The binder covered a largely hydrophobic helical surface near the C-terminus of a HotDog ACOT-type domain-containing protein, together with an adjoining strand. All structures here were computed, and every verdict on binding came from a prediction of the interface rather than a measurement.

Target sequence: MNELVLPNDTNTFGNLMGGRLLYWMDICAAMAAQKHCSHVVVTASVDNVSFKHPIKLGDAVMIEARVTRGFNTSVEVRLDVWAQDLPSGTKIKSNEAYYTFVAIDRDGNTIIVPELVPESKHEQLLYEGALRRRQLRLILGGKMQPDDATELKALFMESQKGA

Starting binder, an 80-residue minibinder: EEVVVFDAGGLRLVVVRDDSRDGARIFVLIRRADDPDDGPYGRPLITVRIPVDFDADEDDRLFQRQARILRRIVRVFRRR

The predicted pose of the binder on its target:
Amino acid sequence: MNELVLPNDTNTFGNLMGGRLLYWMDICAAMAAQKHCSHVVVTASVDNVSFKHPIKLGDAVMIEARVTRGFNTSVEVRLDVWAQDLPSGTKIKSNEAYYTFVAIDRDGNTIIVPELVPESKHEQLLYEGALRRRQLRLILGGKMQPDDATELKALFMESQKGA
Amino acid sequence: EEVVVFDAGGLRLVVVRDDSRDGARIFVLIRRADDPDDGPYGRPLITVRIPVDFDADEDDRLFQRQARILRRIVRVFRRR
């Protein structure tokens, strides 16, 4: 997804409004999730990290979205956001995000989503990380006890050998 | 910004309350302890944003809750 920053997209300092960027990110993430699930999706959570690089009038905003893993009735989508100064060609990472979507049918009932089979090394890392991120989110939300978070515990056990 | 850090088994678990970015934000991070970055964020293995209201007292309660949860995670996982 590529967007050109126009005057109506900026604040009085000529910087892309955060709300406009979030709108573009939401659309891009939802399209990736709907394509994977073949159903309408609703947003369950968003984890976004800004790298504090202002996006300026006339910059190109490039948003890449990919499904990382399916979990019964939900999917996680990874987003990468880049800002490019078109005259120089310089490209800077602006944001990284993880969206969680729930897939629903026309009656509003949740549906089972297709499994994702990771193929590349990068996809495998995102796939493994998705369960760890989910388990941490569930613990922080009071929906899972640390004792039950097997994949997060595995990360902890792996790190002990490097201590 | 406000930061609480727990070191355990080569990992650094961090709760950050950052009021200088697009309103109040609470992040829970898991990093490697050997991450060379001096800042609280670094290069995290896992980042989770905690939803917050614009009510400062509630945001502080949420921050303290996340710190307590991280302490519990460390305690539970230190069991051999």
């Amino acid at each position: 997804m590529n967007e050109l920053v126009l005057p109506n997209d900026t604040n009085t300092f000529g910087n892309l409004m955060g709300g406009r960027l979030l709108y573009w990110m939401d659309i891009c993430a939802a399209m990736a999730a709907q394509k994977h699930c073949s159903h309408v999706v609703v947003t369950a959570s968003v984890d976004n990290v800004s790298f504090k690089h202002p996006i300026k009038l006339g910059d190109a905003v490039m948003i890449e979205a990919r499904v990382t893993r399916g979990f019964n009735t939900s999917v996680e989508v990874r987003l990468d956001v880049w800002a490019q100064d078109l005259p120089s060609g310089t490209k800077i990472k602006s944001n990284e995000a993880y969206y969680t979507f729930v897939a629903i049918d026309r009656d509003g009932n949740t549906i089972i989503v297709p499994e994702l089979v990771p193929e590349s090394k990068h996809e495998q890392l995102l796939y493994e990380g998705a369960l760890r991120r989910r388990q941490l989110r569930l613990i922080l939300g009071g929906k899972m006890q640390p004792d039950d978070a097997t994949e997060l515990k595995a990360l902890f056990m792996e790190s002990q050998k490097g201590a | 910004e406000e930061v609480v850090v727990f070191d355990a088994g080569g990992l650094r678990l961090v709760v950050v309350r950052d009021d200088s970015r697009d309103g109040a934000r609470i992040f829970v991070l898991i990093r490697r302890a050997d991450d060379p970055d001096d800042g609280p964020y670094g290069r995290p293995l896992i980042t989770v944003r905690i939803p917050v209201d614009f009510d400062a007292d509630e945001d502080d309660r949420l921050f303290q809750r996340q710190a307590r949860i991280l302490r519990r995670i460390v305690r539970v996982f230190r069991r051999r």

In the starting model, the binder's four strands and its helix laid nonpolar side chains against target residues including L136, L140, P146 and F156. Its fourth strand also made a backbone hydrogen bond from R49 to the target's D47. Each trial mutated the working design, meaning the best sequence so far, and was compared with it.

## Trial 1: L11S and R21K

Together, L11S and R21K gave a large predicted loss. On the binder's second strand, L11 had rested against target L155, F156 and S159, while R21 sat in a loop without steady target contact. The variant could not be placed reliably on the target. Small, polar serine probably left the hydrophobic patch uncovered, although the pairing prevented assigning the loss to either mutation.

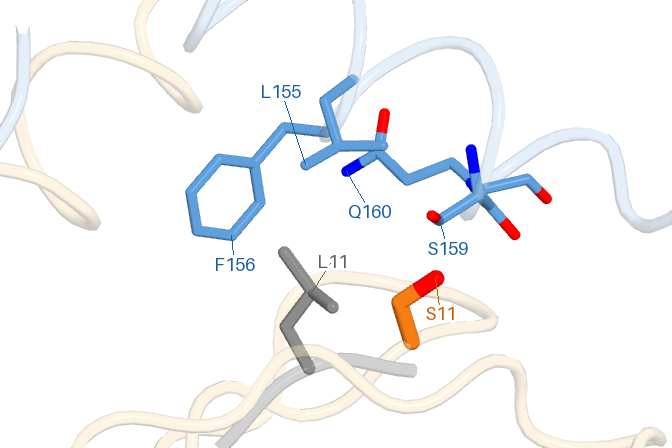
L11S near target L155, F156 and S159, with the old side chain gray, the new one orange and target residues blue. Only one of the repeated predictions is pictured each time, with dashes for its possible hydrogen bonds; some don't hold up in repeat predictions, and the text doesn't count them.

## Trial 2: L11R

With L11R alone, predicted affinity was far lower, and the starting sequence remained the working design. Again no dependable binding arrangement emerged. Arginine is long but charged, so its result suggested that the patch around target L155 and F156 needed nonpolar character as well as size.

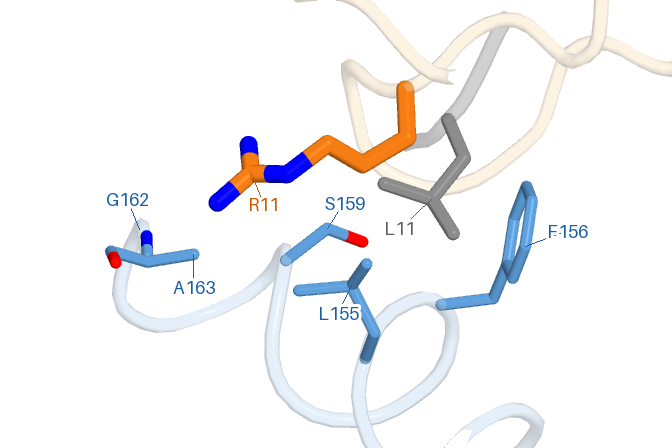
L11R beside target L155, F156 and S159.

## Trial 3: A8L

A8L brought a predicted gain and entered the working design. On the binder's first strand, both alanine and leucine touched target F156, but the larger leucine plausibly covered more of the aromatic ring. Nearby, binder G10 gained a backbone hydrogen bond to target S159.

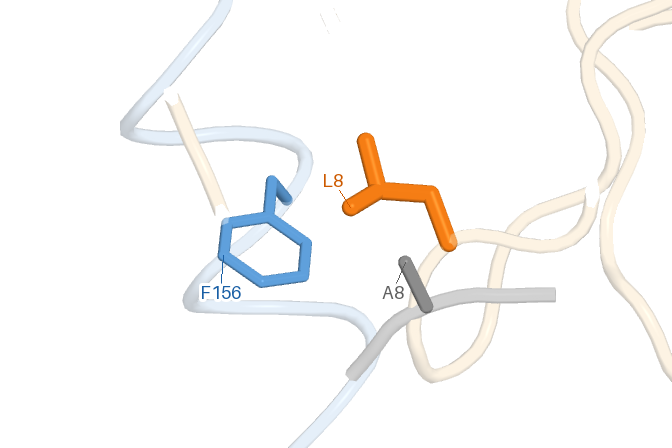
A8L beside target F156.

## Trial 4: L8M and R65L

The combination of L8M and R65L ranked far worse and was dropped. Binder L8 had packed against target F156, and R65, on the binder's helix, had hydrogen-bonded to the backbone of target L140. Methionine is more flexible than leucine, and a leucine side chain cannot donate arginine's hydrogen bond. Either could have mattered, but the variant's placement was too uncertain to show new contacts.

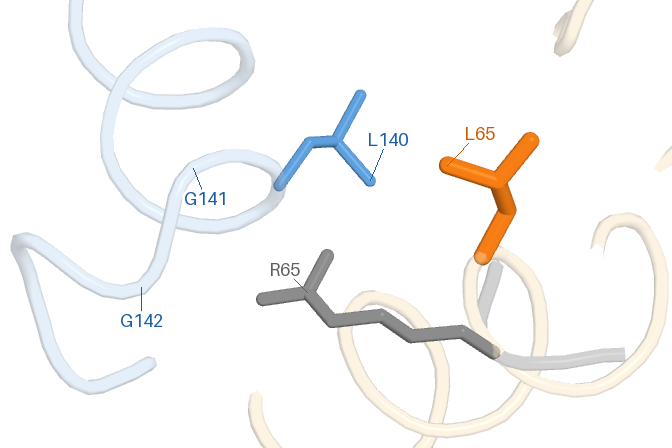
R65L overlaid on the earlier design's pose, near target L140, G141 and G142.

## Trial 5: R49K and F77T

The variant carrying R49K and F77T was expected to be a much weaker binder and was not kept. F77, on the binder's helix, had nestled among target P146, L152, K153 and F156, while binder R49 bonded to target D47. No reliable complex was obtained. Lysine could in principle preserve a backbone hydrogen bond, making loss of the aromatic ring a plausible but unisolated cause.

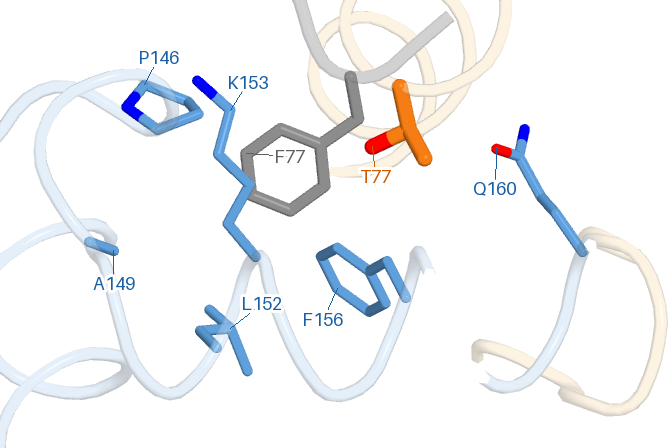
F77T among target P146, L152, K153 and F156.

## Trial 6: D34A and Y41P

Predicted affinity was higher with D34A and Y41P, and both joined A8L in the working design. Neither loop position held a steady target contact before or after. Elsewhere, however, binder L13 and I30 gained packing against target F156, and binder R43 against target F51. Removing a charge and introducing a backbone-restricting proline may have shifted how the binder settled, though their separate contributions were unknown.

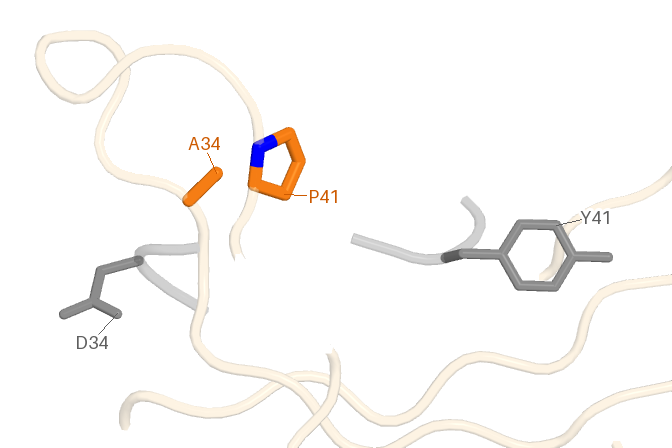
D34A and Y41P on the binder, with no target residue near enough to be drawn.

## Trial 7: R43M

R43M ranked worse, so arginine stayed. From a binder loop, R43 had lain against target F51 and E96 and formed a salt bridge with the latter, despite sitting near the target's positive R78 and K93. Methionine kept only the F51 contact. The interaction with E96 apparently outweighed any repulsion from those like charges.

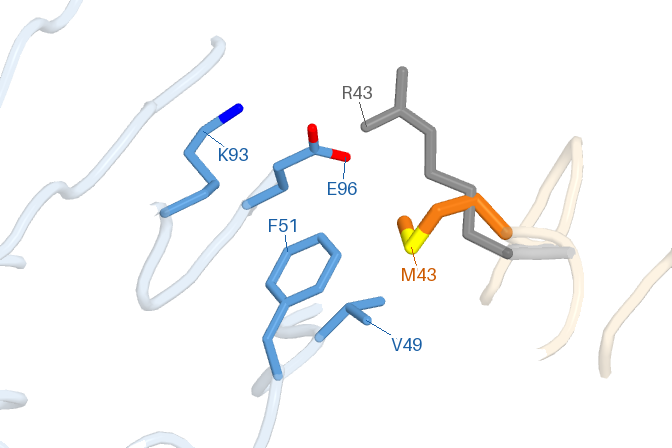
R43M near target V49, F51, K93 and E96.

## Trial 8: Q66R

A large predicted loss followed Q66R, which was discarded. On the binder's helix, Q66 had only grazed target L140, and the arginine variant had no trustworthy position on the target. So marginal a contact did not explain the size of the loss.

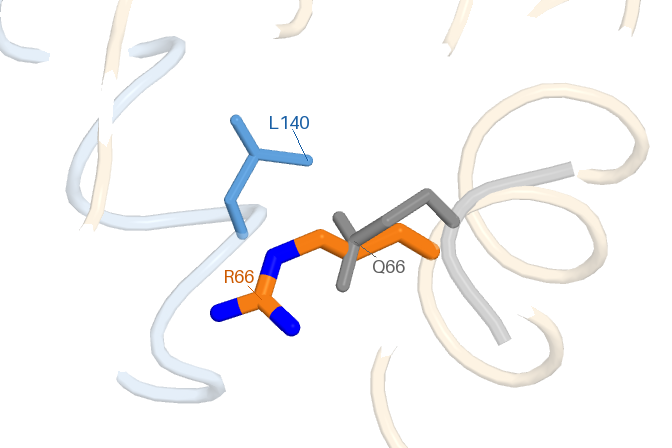
Q66R near target L140.

## Trial 9: V48E

V48E left predicted affinity far lower, and valine was retained. On the binder's fourth strand, V48 had pressed against target L136, R137 and L140. Glutamate kept those neighbours and added a salt bridge to R137, but also came close to the target's negative D47. That repulsion, with the cost of placing a charge between leucines, probably exceeded the benefit of the salt bridge.

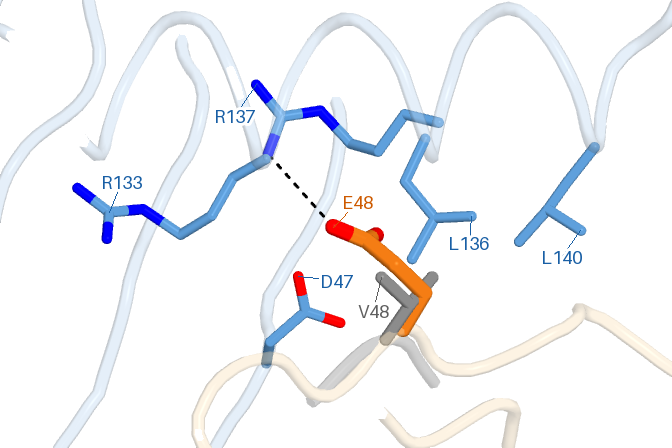
V48E among target D47, L136, R137 and L140.

## Trial 10: V28Y

The V28Y variant ranked far worse and was set aside. V28, on the binder's third strand, had met target L140, which binder V48, I50 and I69 also touched. Tyrosine may have been too bulky for this shared space, although the modelled complex was too uncertain to establish a clash.

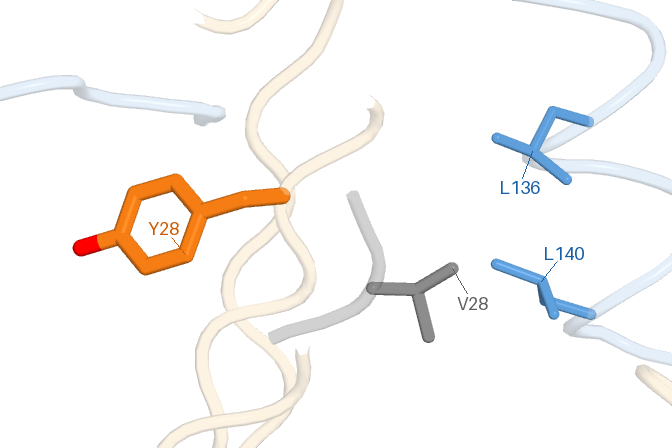
V28Y overlaid on the earlier design's pose, near target L136 and L140.

## Trial 11: I46L

I46L produced a large predicted loss and was not adopted. At this position on the binder's fourth strand, both side chains contacted target R132, R133 and L136, but neighbouring binder T47 lost its contact with target V49. Isoleucine branches closer to the backbone and favors strands, so leucine may have nudged the strand out of position. Even a swap between isomers could matter.

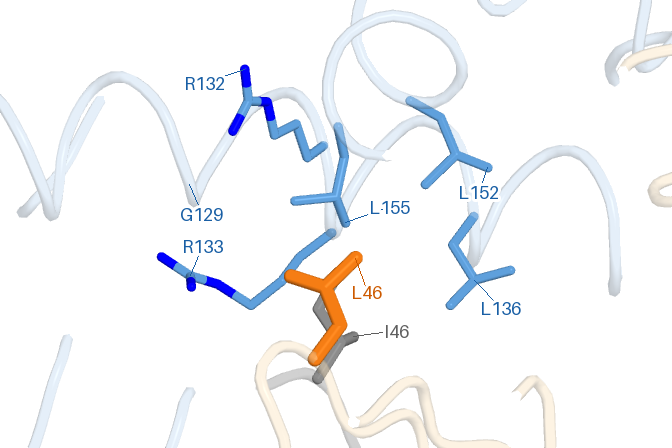
I46L beside target R132, R133 and L136.

## Trial 12: R72T

Predicted affinity was essentially unchanged by R72T, and the working design kept arginine. R72, on the binder's helix, had hydrogen-bonded to target Q145 and leaned on P146, whereas threonine merely brushed P146. Those contacts seemed to contribute little overall, perhaps because water competed for the hydrogen bond.

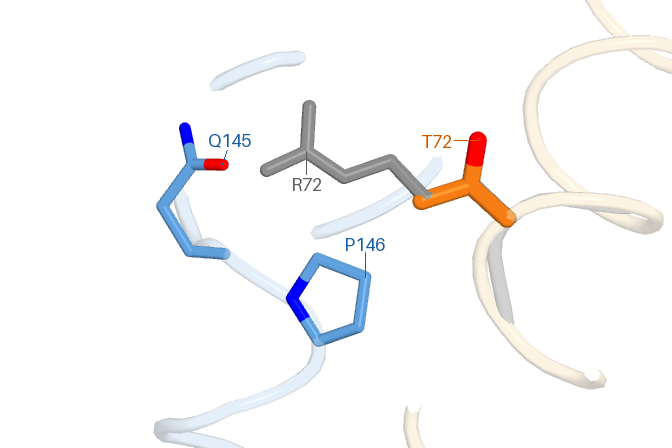
R72T near target Q145 and P146.

## Trial 13: G10L and I46M

With G10L and I46M, the design was expected to be a far weaker binder, and neither was carried forward. Binder G10 had lightly touched target S159 from a loop, while I46 had fitted against target R132, R133 and L136. The new contacts could not be read with confidence. Losing glycine's backbone freedom, isoleucine's branched shape, or both might have been responsible.

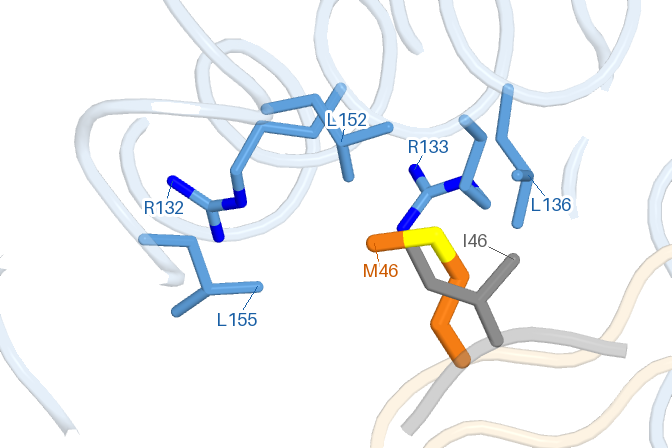
I46M beside target R132, R133 and L136.

## Trial 14: F77H

F77H ranked far worse, leaving phenylalanine in place. Binder F77 had packed against target P146, L152, K153 and F156, and no convincing binding arrangement replaced this. Histidine keeps a ring but is smaller and more polar. Consistent with the earlier variant containing threonine, the site appeared to prefer a large nonpolar side chain.

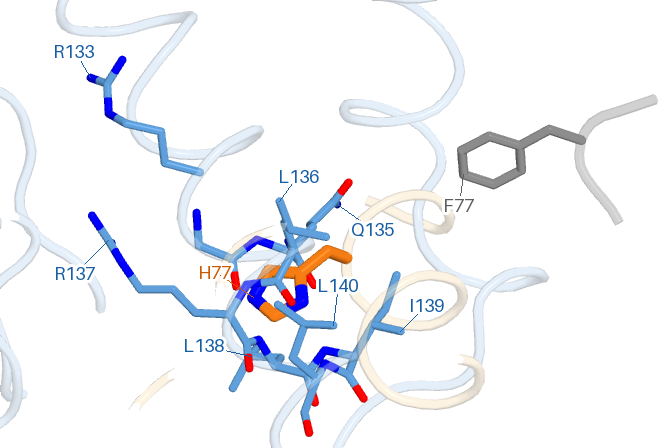
F77H overlaid on the earlier design's pose, with target residues R133 through L140.

## Trial 15: R65I and R79Y

Pairing R65I with R79Y led to a large predicted loss, and both were dropped. Binder R65 had hydrogen-bonded to the backbone of target L140, and R79, in the binder's terminal loop, had made a backbone hydrogen bond to target K153. The variant's placement was unreliable. Both nonpolar replacements of R65 accompanied large losses, suggesting a useful hydrogen bond, but neither was tested alone.

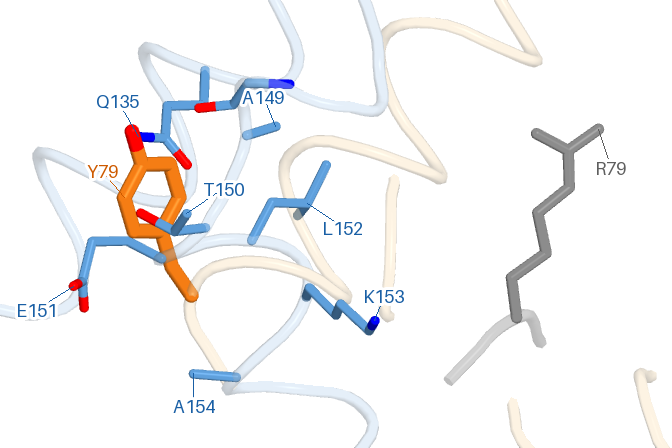
R79Y overlaid on the earlier design's pose, with target residues including L152, K153 and A154.

## The resulting design

The best design carried A8L, D34A and Y41P. It ranked far better than the start and had a confidently predicted interface.

Final sequence: EEVVVFDLGGLRLVVVRDDSRDGARIFVLIRRAADPDDGPPGRPLITVRIPVDFDADEDDRLFQRQARILRRIVRVFRRR

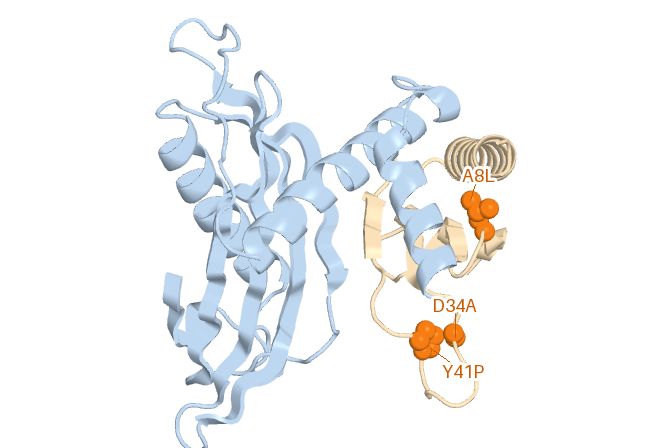
The whole final complex, with the target pale blue, the binder pale orange and side chains changed from the start as orange spheres.

The predictions favored close nonpolar packing on two target patches. Around target F156, that meant leucines at binder positions 8 and 11 and phenylalanine at 77, supported by L13 and I30. Around target L136 and L140, it meant the binder's branched V28, I46 and V48, alongside the untested I50 and I69.

Among polar contacts, the predictions favored binder R43 paired with target E96 and, less certainly, binder R65 reaching the backbone of target L140. The backbone bond from binder R49 to target D47 persisted, whereas R72 appeared replaceable. Away from direct contact, binder A34 and P41 were favored as a pair. The changes to avoid, as predicted, were polar or charged residues at binder positions 11, 48 and 77, a bulky ring at 28, altered branching at 46, and arginine at 66.